# Mutational analysis of a minibinder against a putative endonuclease from Pustulibacterium marinum

The starting design was a 70-residue minibinder that lay against its target, a putative endonuclease from Pustulibacterium marinum (possibly a single domain), through two helices and their connecting loop. All structures were computed, and every statement about binding comes from a prediction about the interface, not from an experiment.

Target sequence: MCYVYIVSDDLRTKFLTGITDDCKALDLASKRKFKHLIYFETFRNLKHAMKREKELKRWKLGWKLALIKRMNPKLKSLL

Starting binder sequence: MSKKEKIEILRALAEFVNRQINILIELLIKNPSKPPGEDEFTDEEKELLGYIAMFNMFEQLIEKLEKELQ

Computed backbone of the complex, before any changes:
């Protein structure tokens, strides 16, 4: 299982998109400056996850927030 | 004012701010500005981030008060 994720700061004014094949790596990534996991997608295939990660990194703020709020309307930390 | 009443007011404020966030997101999707660079937020995006910070402040206050009622 591969994950494409978006993490954010306390105020949700900064966003970082990443990829991992390990749930524990998701937890470790959230312990940095960007403490809050606010969105993720799961993939069976790493190539598909890598393509999606590149796509999301290019999105403007409005598009990212629309995507995130569809599944996480209050931008709550998922971990 | 009771903690329950404070929570109710904060929820109404958060809902109002969240509605403004959603309106602004829809405007940004329909009318993408011509940004000079990818690392620079437009004035409209900066305004959106301000409302988001306000929403999260209200939600954090609500969570604090809810924990105190447990």
């Amino acid at each position: 299982m591969c994950y494409v994720y978006i993490v954010s700061d306390d105020l949700r004014t900064k966003f970082l998109t990443g990829i991992t094949d390990d749930c524990k790596a998701l937890d470790l990534a959230s312990k940095r400056k960007f403490k809050h996991l606010i969105y993720f997608e799961t993939f069976r295939n790493l190539k598909h996850a890598m393509k999606r990660e590149k796509e999301l990194k290019r999105w403007k703020l409005g598009w990212k927030l629309a995507l995130i709020k569809r599944m996480n309307p209050k931008l709550k930390s998922l971990l | 004012m009771s903690k329950k009443e404070k929570i109710e007011i904060l929820r109404a404020l958060a809902e109002f701010v969240n509605r403004q966030i959603n309106i602004l997101i829809e405007l940004l999707i329909k009318n993408p500005s011509k940004p000079p660079g990818e690392d620079e937020f437009t004035d409209e995006e900066k305004e959106l981030l301000g409302y988001i910070a306000m929403f999260n402040m209200f939600e954090q206050l609500i969570e604090k008060l809810e924990k105190e009622l447990q």

On binder helix 1, N18 hydrogen-bonded to target K69, I21 lay against the same lysine, and I25 covered target L65, A66 and K69. Binder L28 and I29 met target G62 and W63, respectively. Target L61 was surrounded by binder F41 from the loop and E45, L48 and L49 from helix 2, with L48 also reaching target L65 and L49 reaching target T13. Further along helix 2, I52 contacted target R12 and L65, F55 contacted target K74, and N56 contacted target R12.

Each round was compared with the best design up to that point, called the reference. All mutations were in the binder.

## 1. E45Q

As a variant of the reference, E45Q was predicted to be a much weaker binder. E45, in helix 2, had rested against target L61, but the variant could not be placed reliably on the target. Glutamine keeps the length of glutamate and removes its charge, so the charge may have mattered, although the contact with leucine did not explain why. The mutation was dropped.

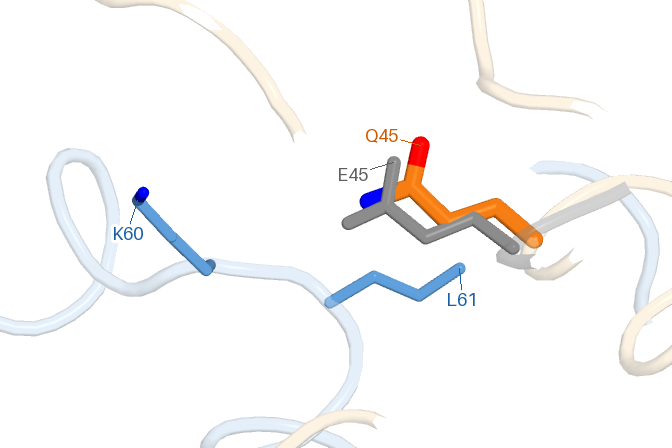
E45Q near target K60 and L61, with the old side chain in gray, the new one in orange and target residues in blue. Here and below, any dashes link polar atoms that lie close in one sampled model; the text follows the consensus of the predictions, so the two can differ.

## 2. E45D and L49A

For E45D with L49A, the model expected binding to fall sharply. Both helix 2 positions had contacted target L61, and L49 had also met target T13. No dependable pose emerged. Shortening both side chains plausibly left L61 less well covered, but their effects could not be separated, and neither mutation was kept.

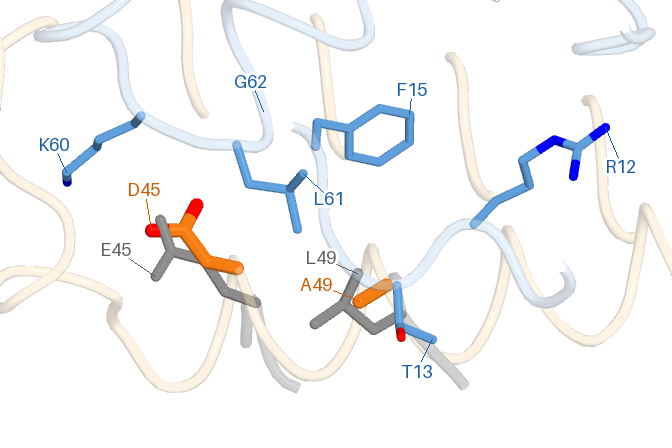
L49A and E45D with target R12, T13, F15, K60, L61 and G62.

## 3. E44A and E45D

E44A and E45D together made predicted binding weaker. E44, in helix 2, had no persistent target contact, whereas E45 lay on target L61. The variant's placement was uncertain. Aspartate retains the charge with one methylene fewer, so reach may also have mattered at position 45, though a contribution from E44A could not be excluded. The reference stood.

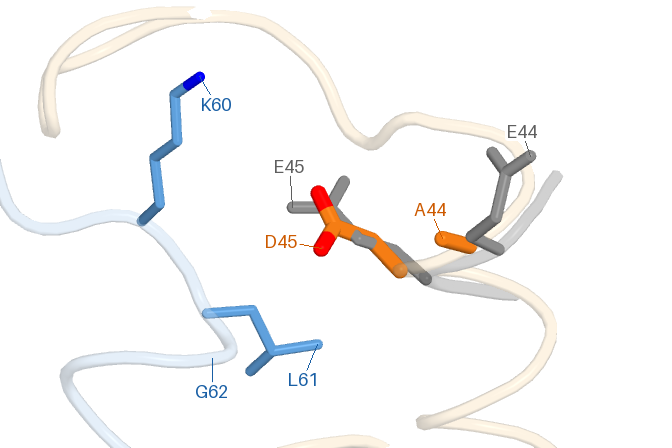
E45D and E44A with target K60, L61 and G62.

## 4. E45W

With E45W, the modelled binder held the target far less firmly. The contact between E45 and target L61 gave way to an unresolved pose. Tryptophan can pack well against leucine, but it is bulky and uncharged. Taken with the earlier substitutions, the result suggested that this site suited both the size and the charge of glutamate, which was retained.

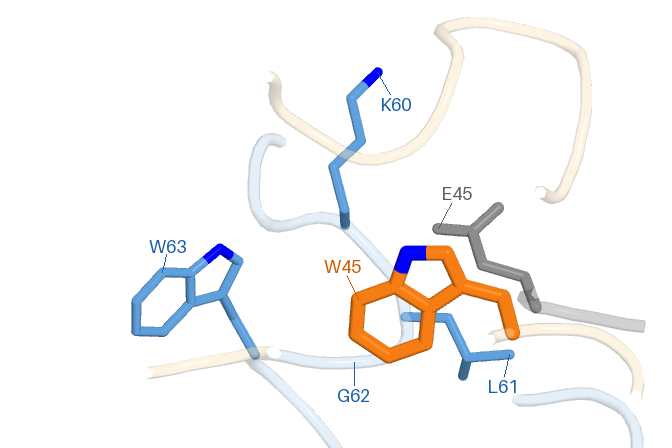
E45W with target K60, L61, G62 and W63.

## 5. E38P and E45D

With E38P and E45D introduced, the predicted affinity fell. E38 sat in the binder's loop without a consistent target partner, and proline would restrict the backbone there. The fate of the contact between position 45 and target L61 was unclear because the pose was unreliable. E45D had now appeared in three unfavorable pairs, which cast suspicion on it without isolating it. This pair was discarded.

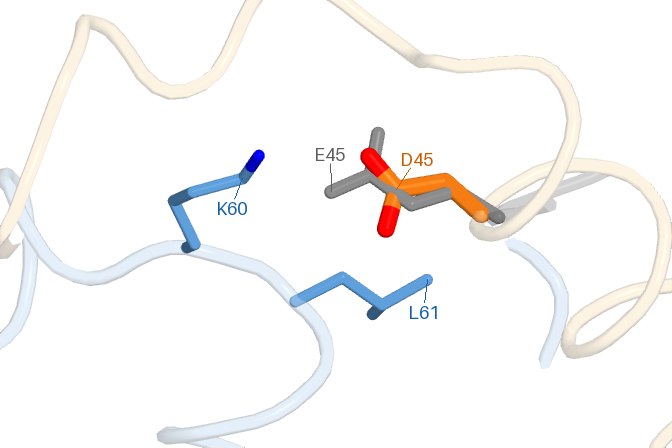
E45D near target K60 and L61.

## 6. N22F and L28V

Checked in silico, N22F with L28V looked like a major downgrade. In helix 1, N22 had only grazed target K69, while L28 lay over target G62. The model settled on no clear arrangement. Valine may have been too short to cover a glycine, which offers no side chain in return, and phenylalanine offers no hydrogen bond to a lysine. Either could have contributed, and both were dropped.

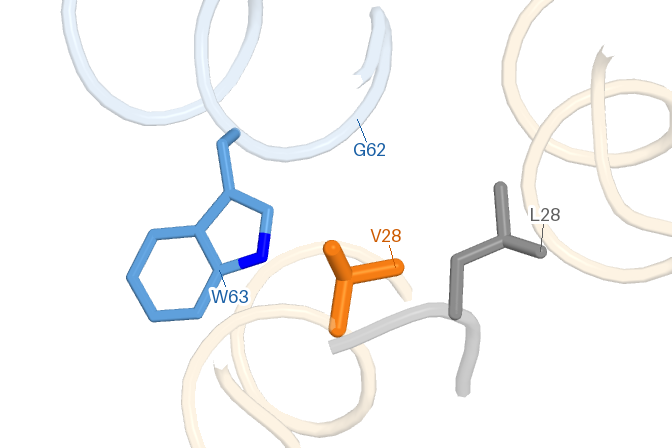
L28V with target G62 and W63.

## 7. L28M and N56D

The variant carrying L28M and N56D was predicted to bind much more weakly than the reference. L28 in helix 1 had contacted target G62, and N56 in helix 2 had contacted target R12. Aspartate might seem a natural partner for arginine, but it lacks asparagine's hydrogen-bond donor, and methionine is more flexible than leucine. Without a trustworthy pose, the cause remained open. Neither was retained.

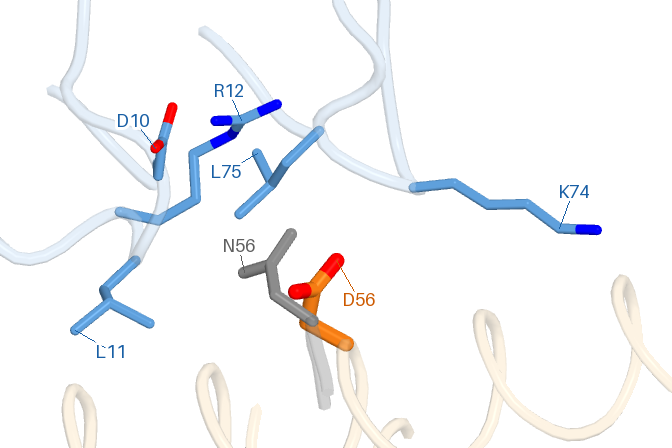
N56D with target D10, L11, R12, K74 and L75.

## 8. E59Y

For E59Y, the model expected a steep drop in binding. E59, in helix 2, had made only marginal contact with target K74 and K76, and the variant had no well-defined pose. Such light contact did not account for the size of the loss, although removing a negative charge near two lysines may have cost electrostatic attraction. The reference was unchanged.

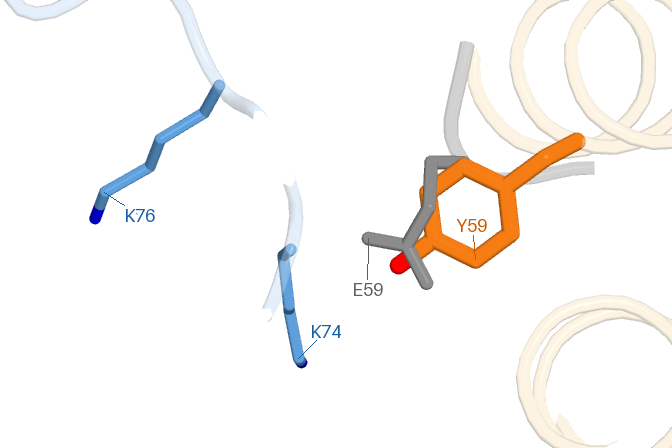
E59Y with target K74 and K76.

## 9. P35E and P36S

P35E and P36S together made computed binding stronger. In the binder's loop, P35 had only brushed target K60, and P36 had no regular partner. The new E35 lay against target R58 and formed a salt bridge with it, while S36 made a backbone-to-backbone hydrogen bond with the same arginine. Binder K34 also gained contacts with target W59 and W63 and a backbone hydrogen bond with target K60.

Proline constrains the chain and has no backbone NH, so replacing two probably let the loop adapt to the target. The gain could be credited only to the pair, which was carried into the new reference.

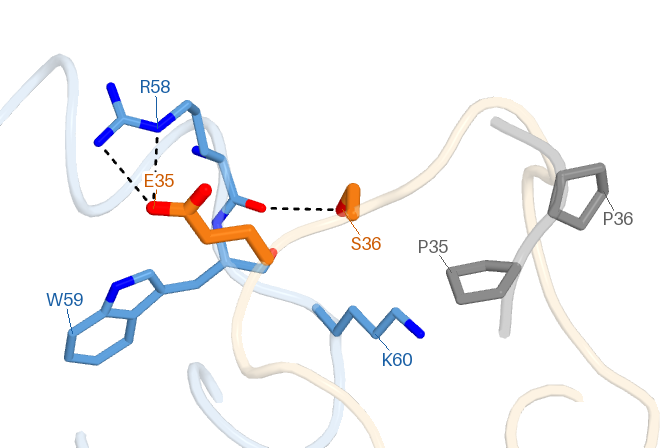
P35E and P36S with target R58, W59 and K60, the old binder superimposed on the new pose.

## 10. L48F

With L48F, the binder was predicted to hold the target much less firmly. L48, in helix 2, had bridged target L61 and L65, and the variant could not be positioned with confidence. Phenylalanine is also hydrophobic, but its larger, rigid ring probably fitted poorly against these two leucines. L48 was kept.

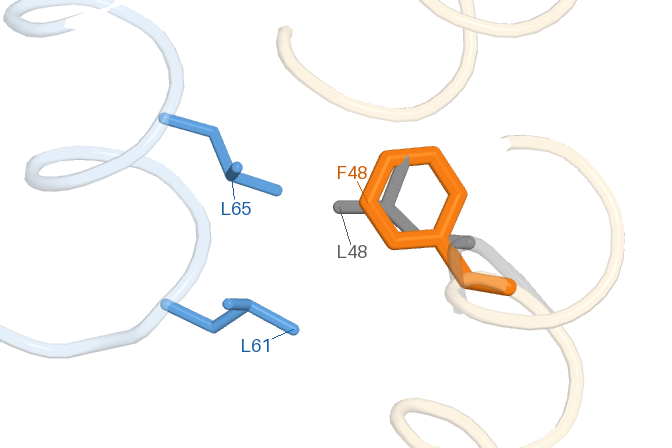
L48F with target L61 and L65.

## 11. F55L

With F55L introduced, the modelled affinity rose. Leucine lay against target K74 just as phenylalanine had, and the contact changes occurred elsewhere. Binder L49 and I52 both gained contact with target F15, L49 lost target T13, and N22 formed a hydrogen bond to target K69. The smaller side chain may have let helix 2 settle more favorably while still covering the lysine's aliphatic stem. F55L joined the reference.

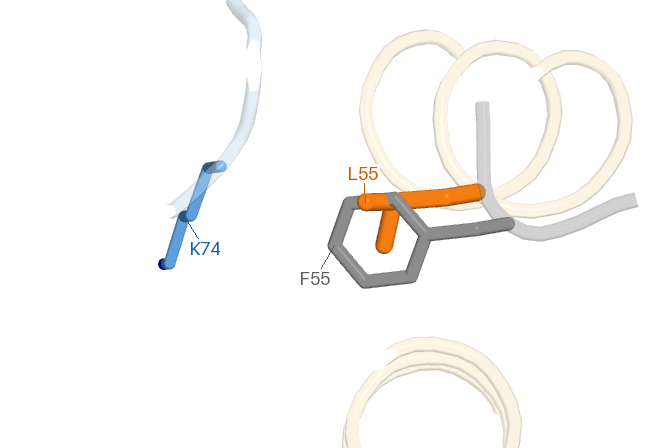
F55L beside target K74.

## 12. I52D

On computational assessment, I52D appeared to be a severe downgrade. In the reference, I52 of helix 2 contacted target R12, F15, L65 and L75, whereas the variant yielded no credible pose. Although R12 offered a possible ionic partner, the site was mostly nonpolar. Losing isoleucine's fit and burying a charge probably outweighed any attraction, and the mutation was rejected.

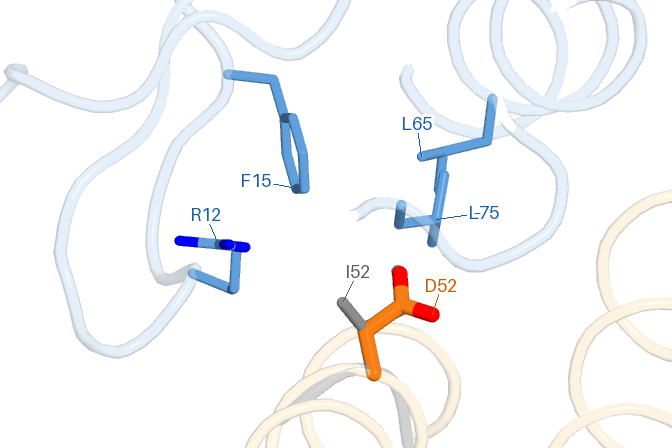
I52D with target R12, F15, L65 and L75, the variant superimposed on the earlier design's pose.

## 13. N22D

As a variant of the reference, N22D was predicted to be a stronger binder. The hydrogen bond from this helix 1 position to target K69 became a salt bridge, and binder N18 gained a hydrogen bond to the backbone of target P73. Binder K34 lost its contacts with target W59, K60 and W63. Adding a complementary charge with almost no change in shape evidently compensated for that loss. N22D was carried forward.

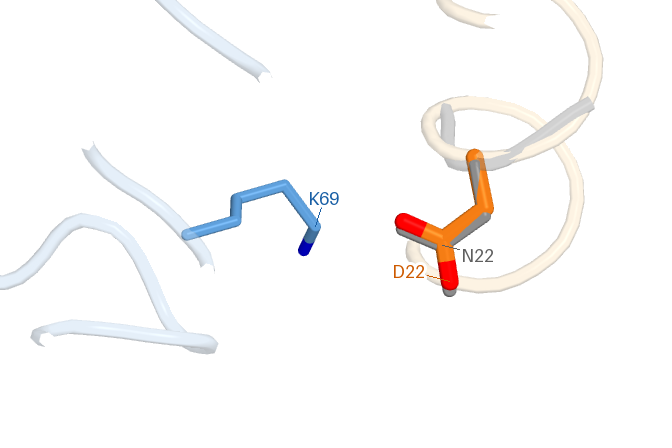
N22D beside target K69.

## 14. E44K and E59M

For E44K with E59M, the model expected binding to fall substantially. E44 still had no lasting target contact, but E59 by now lay along target K74 and formed a salt bridge with it. The variant's pose was indeterminate. Methionine cannot form that bridge, and the two helix 2 mutations together made the binder more positive against a lysine-rich surface. Both were dropped.

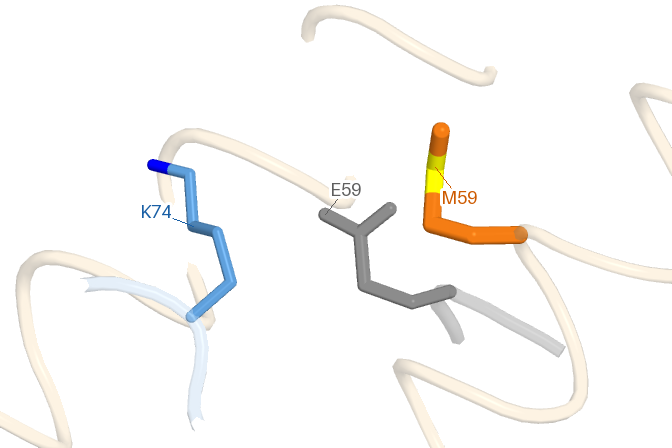
E59M, from the double mutant, beside target K74.

## 15. E59M

E59M alone made predicted binding far weaker, again without a reliable pose. It was therefore sufficient for a large loss, leaving the effect of E44K unknown. Methionine could in principle preserve nonpolar contact with target K74, so the missing carboxylate was the likely cause, consistent with E59Y. Glutamate stayed.

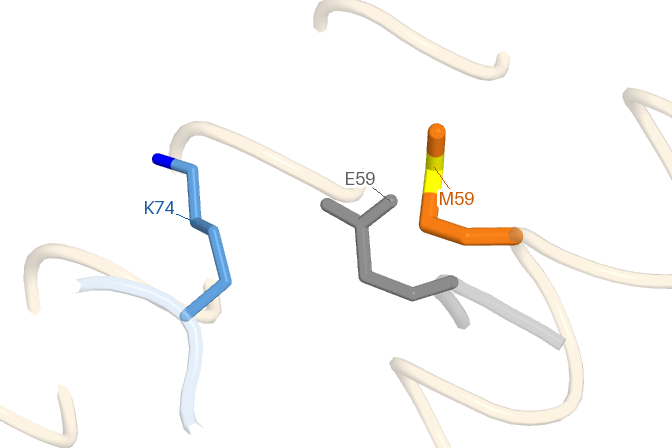
E59M beside target K74.

## 16. I52M

With I52M, the computed complex held together much less firmly. Methionine kept the contacts with target R12, L65 and L75 but lost target F15. Binder L49 also lost F15, L55 lost target K74, and N18 lost its hydrogen bond to target P73, while N56 gained contact with target L11. Together with I52D, this suggested that the site needed isoleucine's compact, branched shape as well as its hydrophobicity. The reference stood.

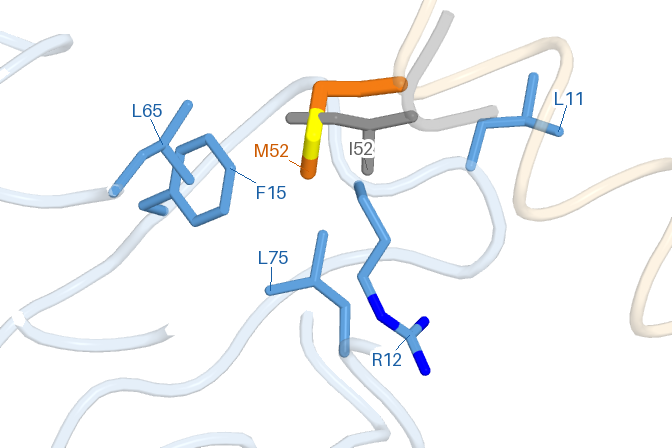
I52M with target L11, R12, F15, L65 and L75.

## 17. E38I and E59D

With E38I and E59D introduced, the expected affinity fell. Loop position 38 remained without a steady partner. D59 no longer formed the salt bridge and only skimmed target K74 and K76. Binder L55 also lost K74, while D22 gained packing against target K69. Aspartate was probably too short to reach the lysine well, although E38I may have contributed. Neither mutation was kept.

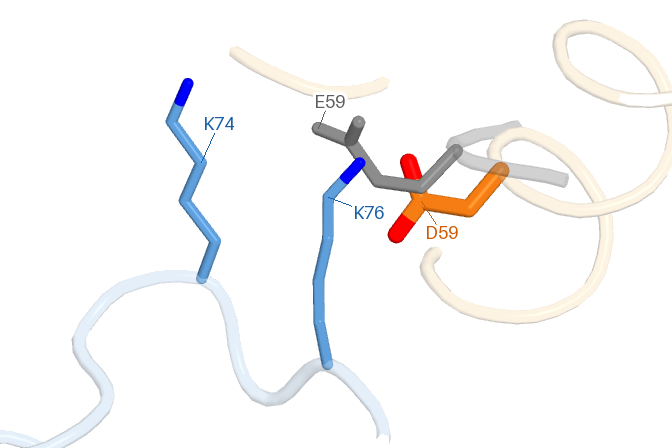
E59D with target K74 and K76.

## The best design

The best design, from round 13, carried N22D, P35E, P36S and F55L. It was predicted to bind far better than the starting design, and its interface was modelled with confidence.

Final binder sequence: MSKKEKIEILRALAEFVNRQIDILIELLIKNPSKESGEDEFTDEEKELLGYIAMLNMFEQLIEKLEKELQ

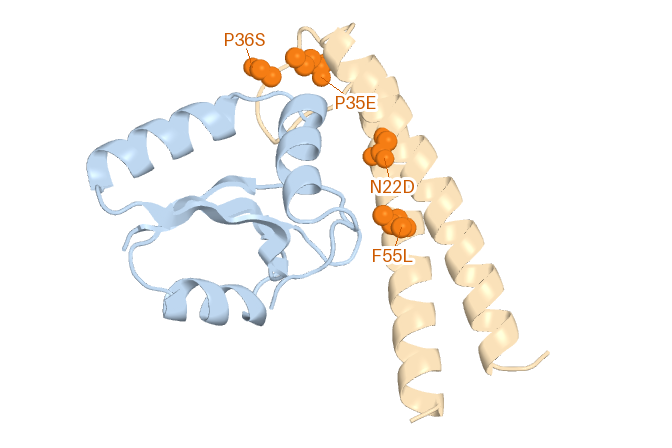
The final complex, with the target in pale blue, the binder in pale orange and side chains that differ from the start as orange spheres.

## What the predictions favor against this target

The predictions favored a closely fitted nonpolar core. Binder F41, L48 and L49 covered target L61, I25 and L48 met target L65, and L28 and I29 lay on target G62 and W63. I52 spanned target R12, F15, L65 and L75. Leucine was preferred to phenylalanine at both 48 and 55, and isoleucine to methionine or aspartate at 52. Positions 28 and 49 were changed only in pairs, so their requirements were less certain.

Around this core, the predictions favored acidic side chains of suitable length: aspartate at 22 for target K69, glutamate at 59 for target K74, and glutamate at 45 beside target L61. Binder N18 hydrogen-bonded to target K69 and the P73 backbone, and N56 to target R12 and the D10 backbone. In the loop, E35 with S36 was preferred to two prolines, although their contacts with target R58 were not evident in the final interface, where the backbone of binder S33 bonded to target K60.

The changes to avoid, by these predictions, were aromatic bulk at 45, 48 or 59, a charge or an unbranched side chain at 52, and removal of the charge at 45 or 59. Shortening either glutamate was also disfavored, though only in combination with other mutations.